# Tuning a minibinder against an Asticcacaulis FMN reductase-like protein

The most distinctive residue of this site is a phenylalanine, a large aromatic side chain on a helix among polar and charged neighbors, with a short strand and several loops completing the surface. It belongs to the target, an NADPH-dependent FMN reductase-like domain-containing protein from Asticcacaulis.

Target sequence, possibly one domain of the full protein: MTKLIAISGALRKASHTTALLRTLAKTAPDGVEIEVADVVDVPVYNQDLDVEPNPAAVETLRAQVNAADGIIIASPEYNYAMPGSTKNIIDWLSRPYGKAALVGKPVLIITTSPGSTGGVRAQSQIRGTLAAIGAHPLGGAEVVIAGIDKKFVDGDFADETNLKFILSSLDRLLAEITLRK

Starting design, a helical minibinder of 94 residues: GEEELEAELAFLDDLRERLEDVVDDSDDLDDEDKEFFEIALDHIRSVAKKMVEDGDPDFSVDEIAEWVVRQASLVHPQLAGEFAAALRAAQAAR

All structures and binding effects here were predicted by a model, so experiments could tell a different story. Each design was made from the current lead, meaning the highest-ranked sequence up to that point.

## 1. Binder Phe36 to Lys

Changing Phe36 to Lys made predicted binding much stronger. On the binder's second helix, the phenylalanine had rested against target Phe165, Ser168 and Arg172, whereas the lysine only grazed Ser168.

Lost contacts do not explain so large a gain. Possibly the bulky ring fitted this partly polar spot poorly, and a flexible side chain that could turn toward water suited it better. This design became the current lead.

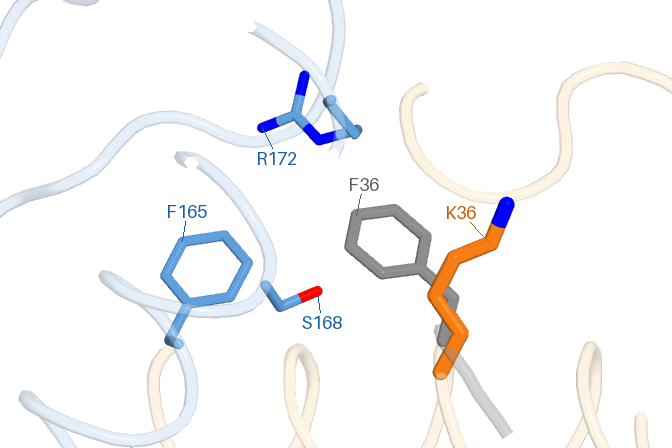
Binder Phe36 to Lys, with the old side chain in gray, the new one in orange, and target Phe165, Ser168 and Arg172 in blue. Here and below, any dashes link polar atoms that lie close in one sampled model; some don't hold up in repeat predictions, and the text doesn't count them.

## 2. Binder Gly81 to Pro

With Gly81 changed to Pro, the ranking was essentially unchanged. This position lay in the binder's fourth helix, and neither residue made lasting contact with the target. Proline restricts the backbone far more than glycine, but that apparently mattered little here. The change was not kept.

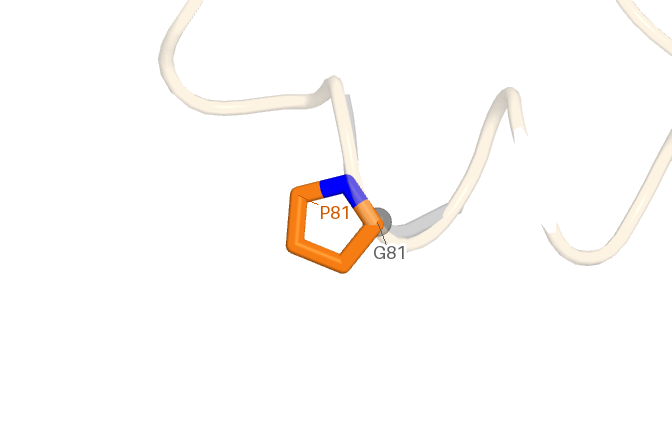
Binder Gly81 to Pro, with no target residue near enough to be drawn.

## 3. Binder Trp67 to His

The change of Trp67 to His was computed to be unfavorable. From the binder's third helix, tryptophan had covered target Val120 and Val144, while histidine only brushed Val120. Target Glu142 also lost its salt bridge with binder Arg70 and its side-chain hydrogen bond with binder Gln71.

A smaller, more polar ring was probably a poor cover for the valines, and it may have left the neighboring polar contacts less well supported. Trp67 stayed.

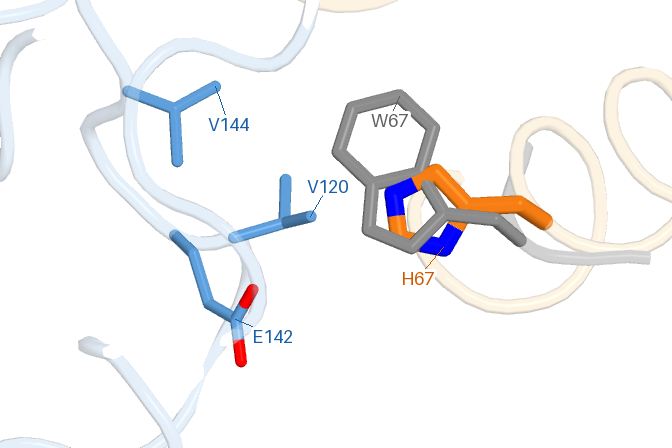
Binder Trp67 to His, shown with target Val120, Glu142 and Val144.

## 4. Binder Lys50 to Glu

Switching Lys50 to Glu gave a design that ranked higher. The lysine, on the second helix, had touched target Ser116. Glutamate kept that contact, reached target Ala146 and formed a salt bridge with target Lys151. Elsewhere, binder Met51 and Asp56 lost their contacts with target Ser116.

The likely explanation was charge matching: an acid suits the neighborhood of a target lysine better than another lysine does. Glu50 joined Lys36 in the current lead.

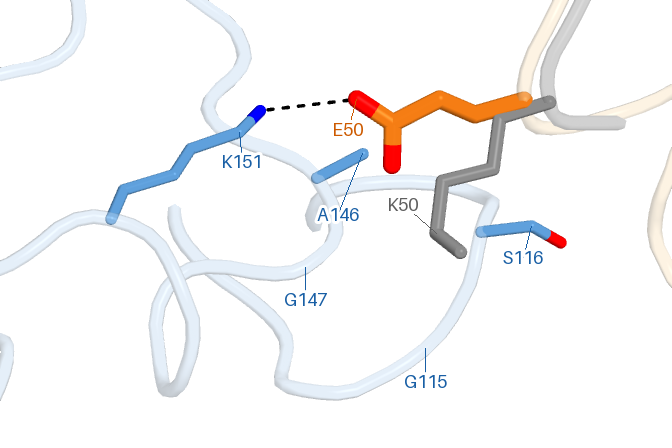
Binder Lys50 to Glu, shown with target Ser116, Ala146, Gly147 and Lys151.

## 5. Binder Phe59 to Ile

Predicted binding was weaker after Phe59 was changed to Ile. From a binder loop, the ring had lain against target Thr117, Val120 and Arg121, but isoleucine found no consistent contact. Next door, binder Asp58 lost both its packing and its salt bridge with target Arg121.

Being hydrophobic was apparently not enough, perhaps because a short, branched side chain lacks the reach and flat face of a ring. The current lead kept Phe59.

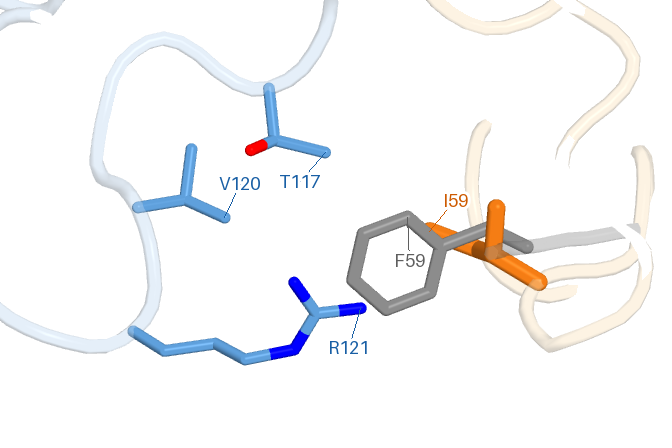
Binder Phe59 to Ile beside target Thr117, Val120 and Arg121.

## 6. Binder His43 to Ile and Gln71 to Asn

Together, His43 to Ile and Gln71 to Asn ranked far lower. His43, on the second helix, had hydrogen bonded to the backbone of target Val144 and to target Asn162 while touching Val144 and Phe165. Gln71, on the third helix, had hydrogen bonded to both the backbone and the side chain of target Glu142.

The altered binder could not be placed reliably on the target, so its contacts were unknown. Isoleucine's side chain cannot hydrogen bond and asparagine is shorter than glutamine, so either change could have done the damage. Both were dropped.

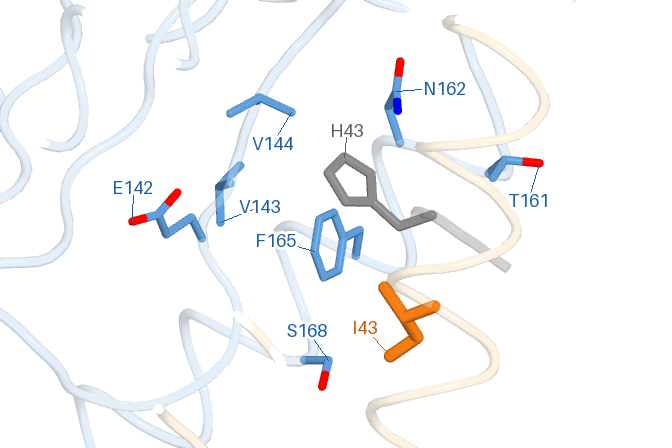
Binder His43 to Ile, with target residues including Glu142, Val144, Asn162 and Phe165.

## 7. Binder Glu50 to Lys and Phe59 to Tyr

Returning Glu50 to Lys while changing Phe59 to Tyr was computed to be unfavorable. Lys50 still touched target Ser116 and Ala146, but the salt bridge to target Lys151 was gone. Tyr59 lay against target Thr117 and Arg121 and hydrogen bonded to the arginine, though it no longer reached Val120. Binder Met51 and Trp67 picked up target Ser116 and Val144, respectively.

Given design 4, undoing the charge match may have been enough to explain the drop, so tyrosine's own effect remained unclear. Neither change was kept.

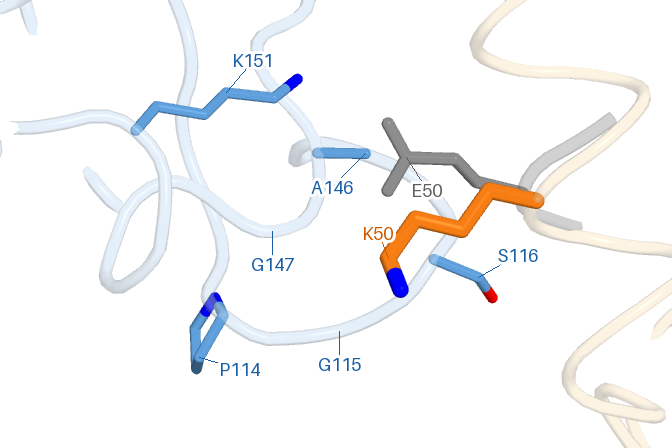
Binder Glu50 to Lys, with target residues including Ser116, Ala146 and Lys151.

## 8. Binder Phe59 to Asn

Changing Phe59 to Asn weakened predicted binding. Asparagine made only glancing contact with target Thr117 and Arg121 and none with Val120, and binder Asp58 stopped packing against Arg121.

As with isoleucine, a smaller side chain gave up most of the ring's contact and disturbed its neighbor. That suggested size and shape mattered here, whatever the polarity of the replacement. Phe59 was retained.

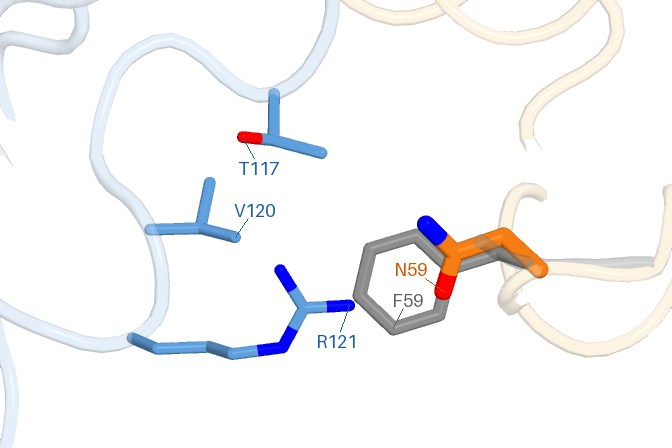
Binder Phe59 to Asn beside target Thr117, Val120 and Arg121.

## 9. Binder Asp58 to Gln and Gln71 to Tyr

The design combining Asp58 to Gln with Gln71 to Tyr ranked much lower. In the loop, Asp58 had touched target Tyr80 and Arg121 and formed a salt bridge with the latter, while neutral Gln58 offered only a hydrogen bond to that arginine.

Tyr71 spread over target Ala141, Glu142 and Phe165 and hydrogen bonded to the Glu142 backbone, but lost the bond to its side chain. Packing also changed around target Val144, which lost binder His43 and gained binder Trp67. Either lost polar interaction could have been costly, and the two changes could not be separated. Both were discarded.

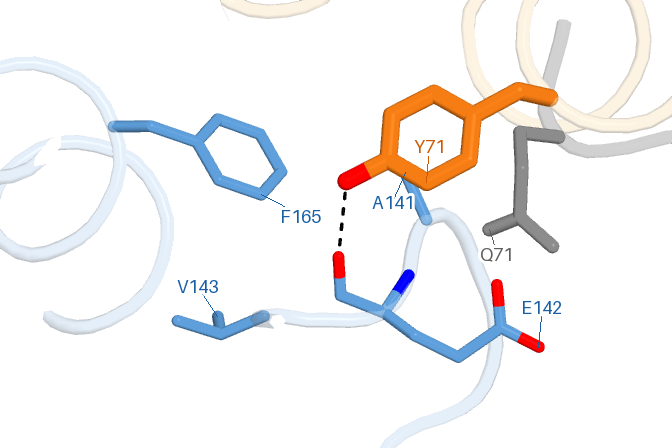
Binder Gln71 to Tyr, shown with target Ala141, Glu142, Val143 and Phe165.

## 10. Binder Gln71 to Phe

On its own, Gln71 to Phe made predicted binding much weaker. The ring touched target Ala141, Glu142 and Phe165, but glutamine's hydrogen bonds to Glu142 disappeared. Binder His43 stopped packing against target Val144, and binder Phe59 left target Val120.

New contacts from binder Val47, Met51 and Asp56 did not compensate. The glutamine's hydrogen bonds, or its slimmer shape, were probably worth more than added aromatic surface, a reading that also fitted design 9. Gln71 stayed.

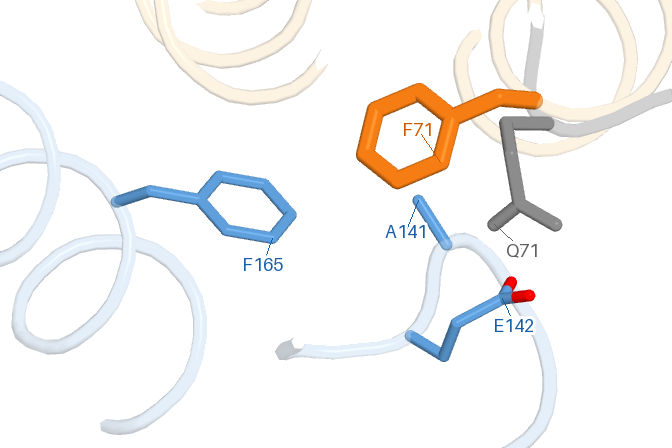
Binder Gln71 to Phe, shown with target Ala141, Glu142 and Phe165.

## 11. Binder Leu74 to Arg

Leu74 to Arg was computed to be about neutral. On the third helix, leucine had rested on target Gly140 and Ala141. Arginine touched target Arg127, Gly140 and Glu142 and hydrogen bonded to the Gly140 backbone.

It also brought its positive charge close to target Arg127, and that repulsion may have canceled the benefit of the new bond. The current lead kept Leu74.

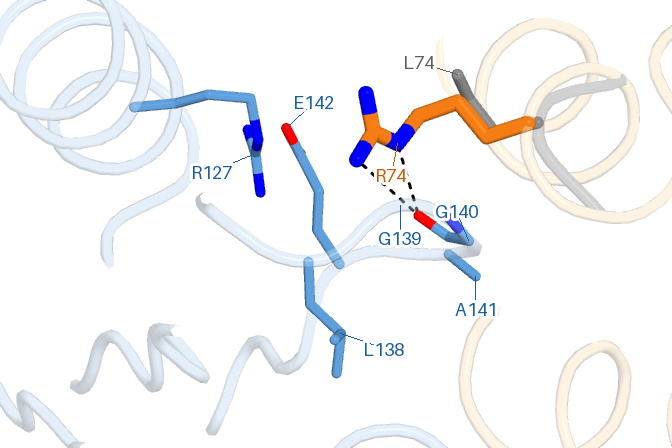
Binder Leu74 to Arg, with target residues including Arg127, Gly140, Ala141 and Glu142.

## 12. Binder His43 to Phe and Met51 to Gln

Changing His43 to Phe along with Met51 to Gln was computed to be strongly unfavorable. Phe43 pressed against target Val143, Val144, Ile145, Asn162 and Phe165, but without histidine's hydrogen bonds. Gln51, also on the second helix, kept methionine's contact with target Thr117 and added a hydrogen bond to the backbone of target Ser116.

The binder shifted on the target, and its Asp58 no longer packed against target Arg121. Losing histidine was a plausible cause, as in design 6, although neither design isolated it. Both changes were rejected.

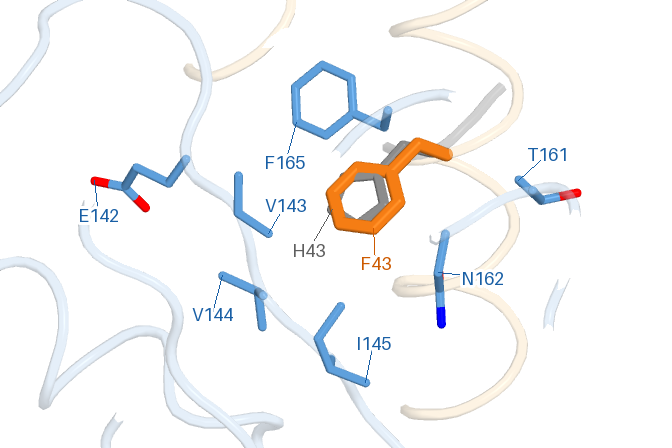
Binder His43 to Phe, with target residues including Val143, Val144, Ile145, Asn162 and Phe165.

## 13. Binder Val75 to Ala

With Val75 changed to Ala, predicted binding was stronger. The third-helix valine had only skimmed target Ala141, and alanine sat just as lightly by target Gly140 and Ala141. Neighboring binder Leu74 gained contact with target Glu142.

A smaller side chain may have let the helix settle against this target loop, though the contact differences were subtle. Ala75 was carried into the current lead.

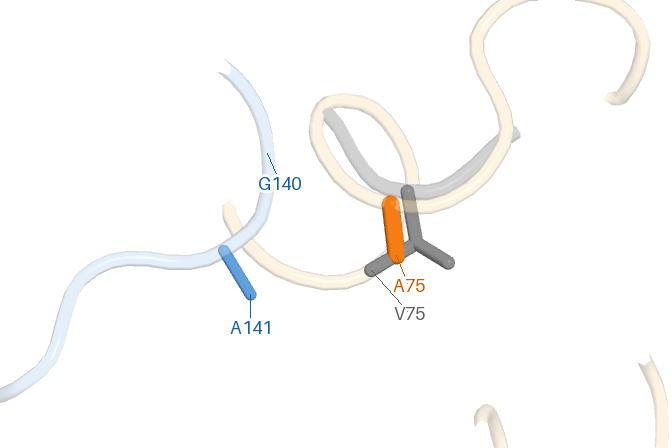
Binder Val75 to Ala beside target Gly140 and Ala141.

## 14. Binder Glu8 to Asn and Lys36 to Arg

The pairing of Glu8 to Asn with Lys36 to Arg ranked higher. Position 8, in the first helix, had no persistent target contact before or after, and Arg36 merely grazed target Ser168, as lysine had. Binder Asp58 gained contact with target Thr117.

These contacts did not clearly explain the gain, and neither change could be credited alone. Both were kept.

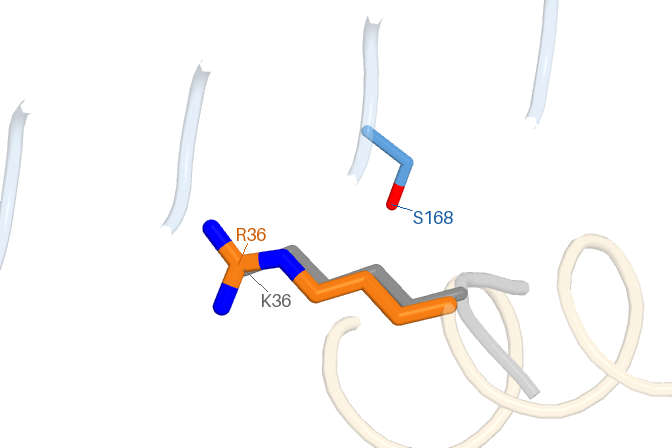
Binder Lys36 to Arg beside target Ser168.

## 15. Binder Ile39 to Met

Ile39 to Met gave weaker predicted binding. On the second helix, isoleucine had leaned on target Lys164 and Phe165. Methionine kept Lys164 but traded Phe165 for target Ser168.

Exchanging an aromatic partner for a small polar one probably made for poorer hydrophobic packing, and methionine's flexibility may have added a cost. Ile39 was retained.

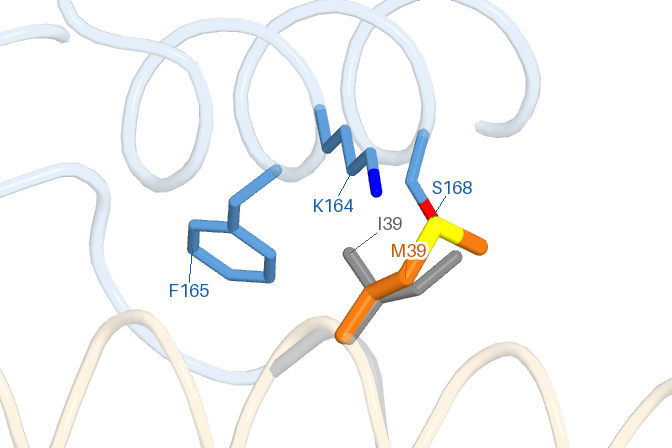
Binder Ile39 to Met, shown with target Lys164, Phe165 and Ser168.

## The final design and what this target wants

Design 14 was the best overall, ranking far higher than the start with a confidently predicted interface. Relative to the starting binder, it carried Glu8 to Asn, Phe36 to Arg, Lys50 to Glu and Val75 to Ala.

Final sequence: GEEELEANLAFLDDLRERLEDVVDDSDDLDDEDKERFEIALDHIRSVAKEMVEDGDPDFSVDEIAEWVVRQASLAHPQLAGEFAAALRAAQAAR

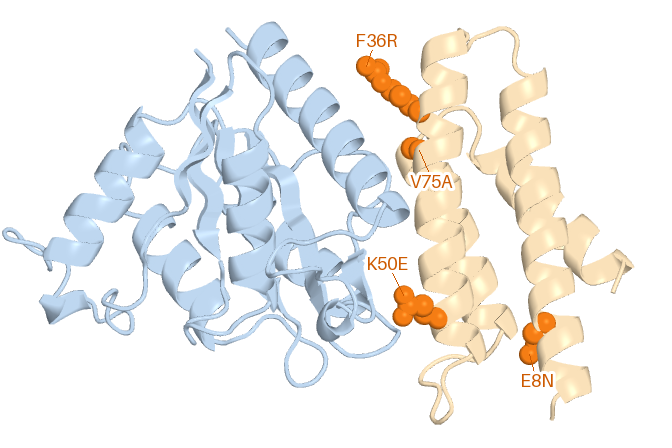
The whole final complex, with the target in pale blue, the binder in pale orange and the side chains that differ from the start as orange spheres.

The predictions favored a binder that hydrogen bonded to the target's exposed backbone. Binder His43 did so at target Val144 while also bonding to Asn162, and binder Gln71 engaged both backbone and side chain of target Glu142. Every design that replaced either ranked far lower, although only Gln71 was changed alone. Matched charges surrounded them: binder Glu50 with target Lys151, binder Asp58 with target Arg121, and binder Arg70 with target Glu142, the first having the most direct support.

For packing, the predictions favored an aromatic ring at binder position 59 against target Thr117, Val120 and Arg121, tryptophan at 67 over target Val120, and isoleucine at 39 against target Phe165. Where contact was light, they preferred a small alanine at binder position 75 and a flexible, charged lysine or arginine at 36.

By the same predictions, the things to avoid in the binder were phenylalanine at 36, aromatic rings at 71, lysine at 50, smaller side chains at 59 or 67, and probably nonpolar replacements for His43.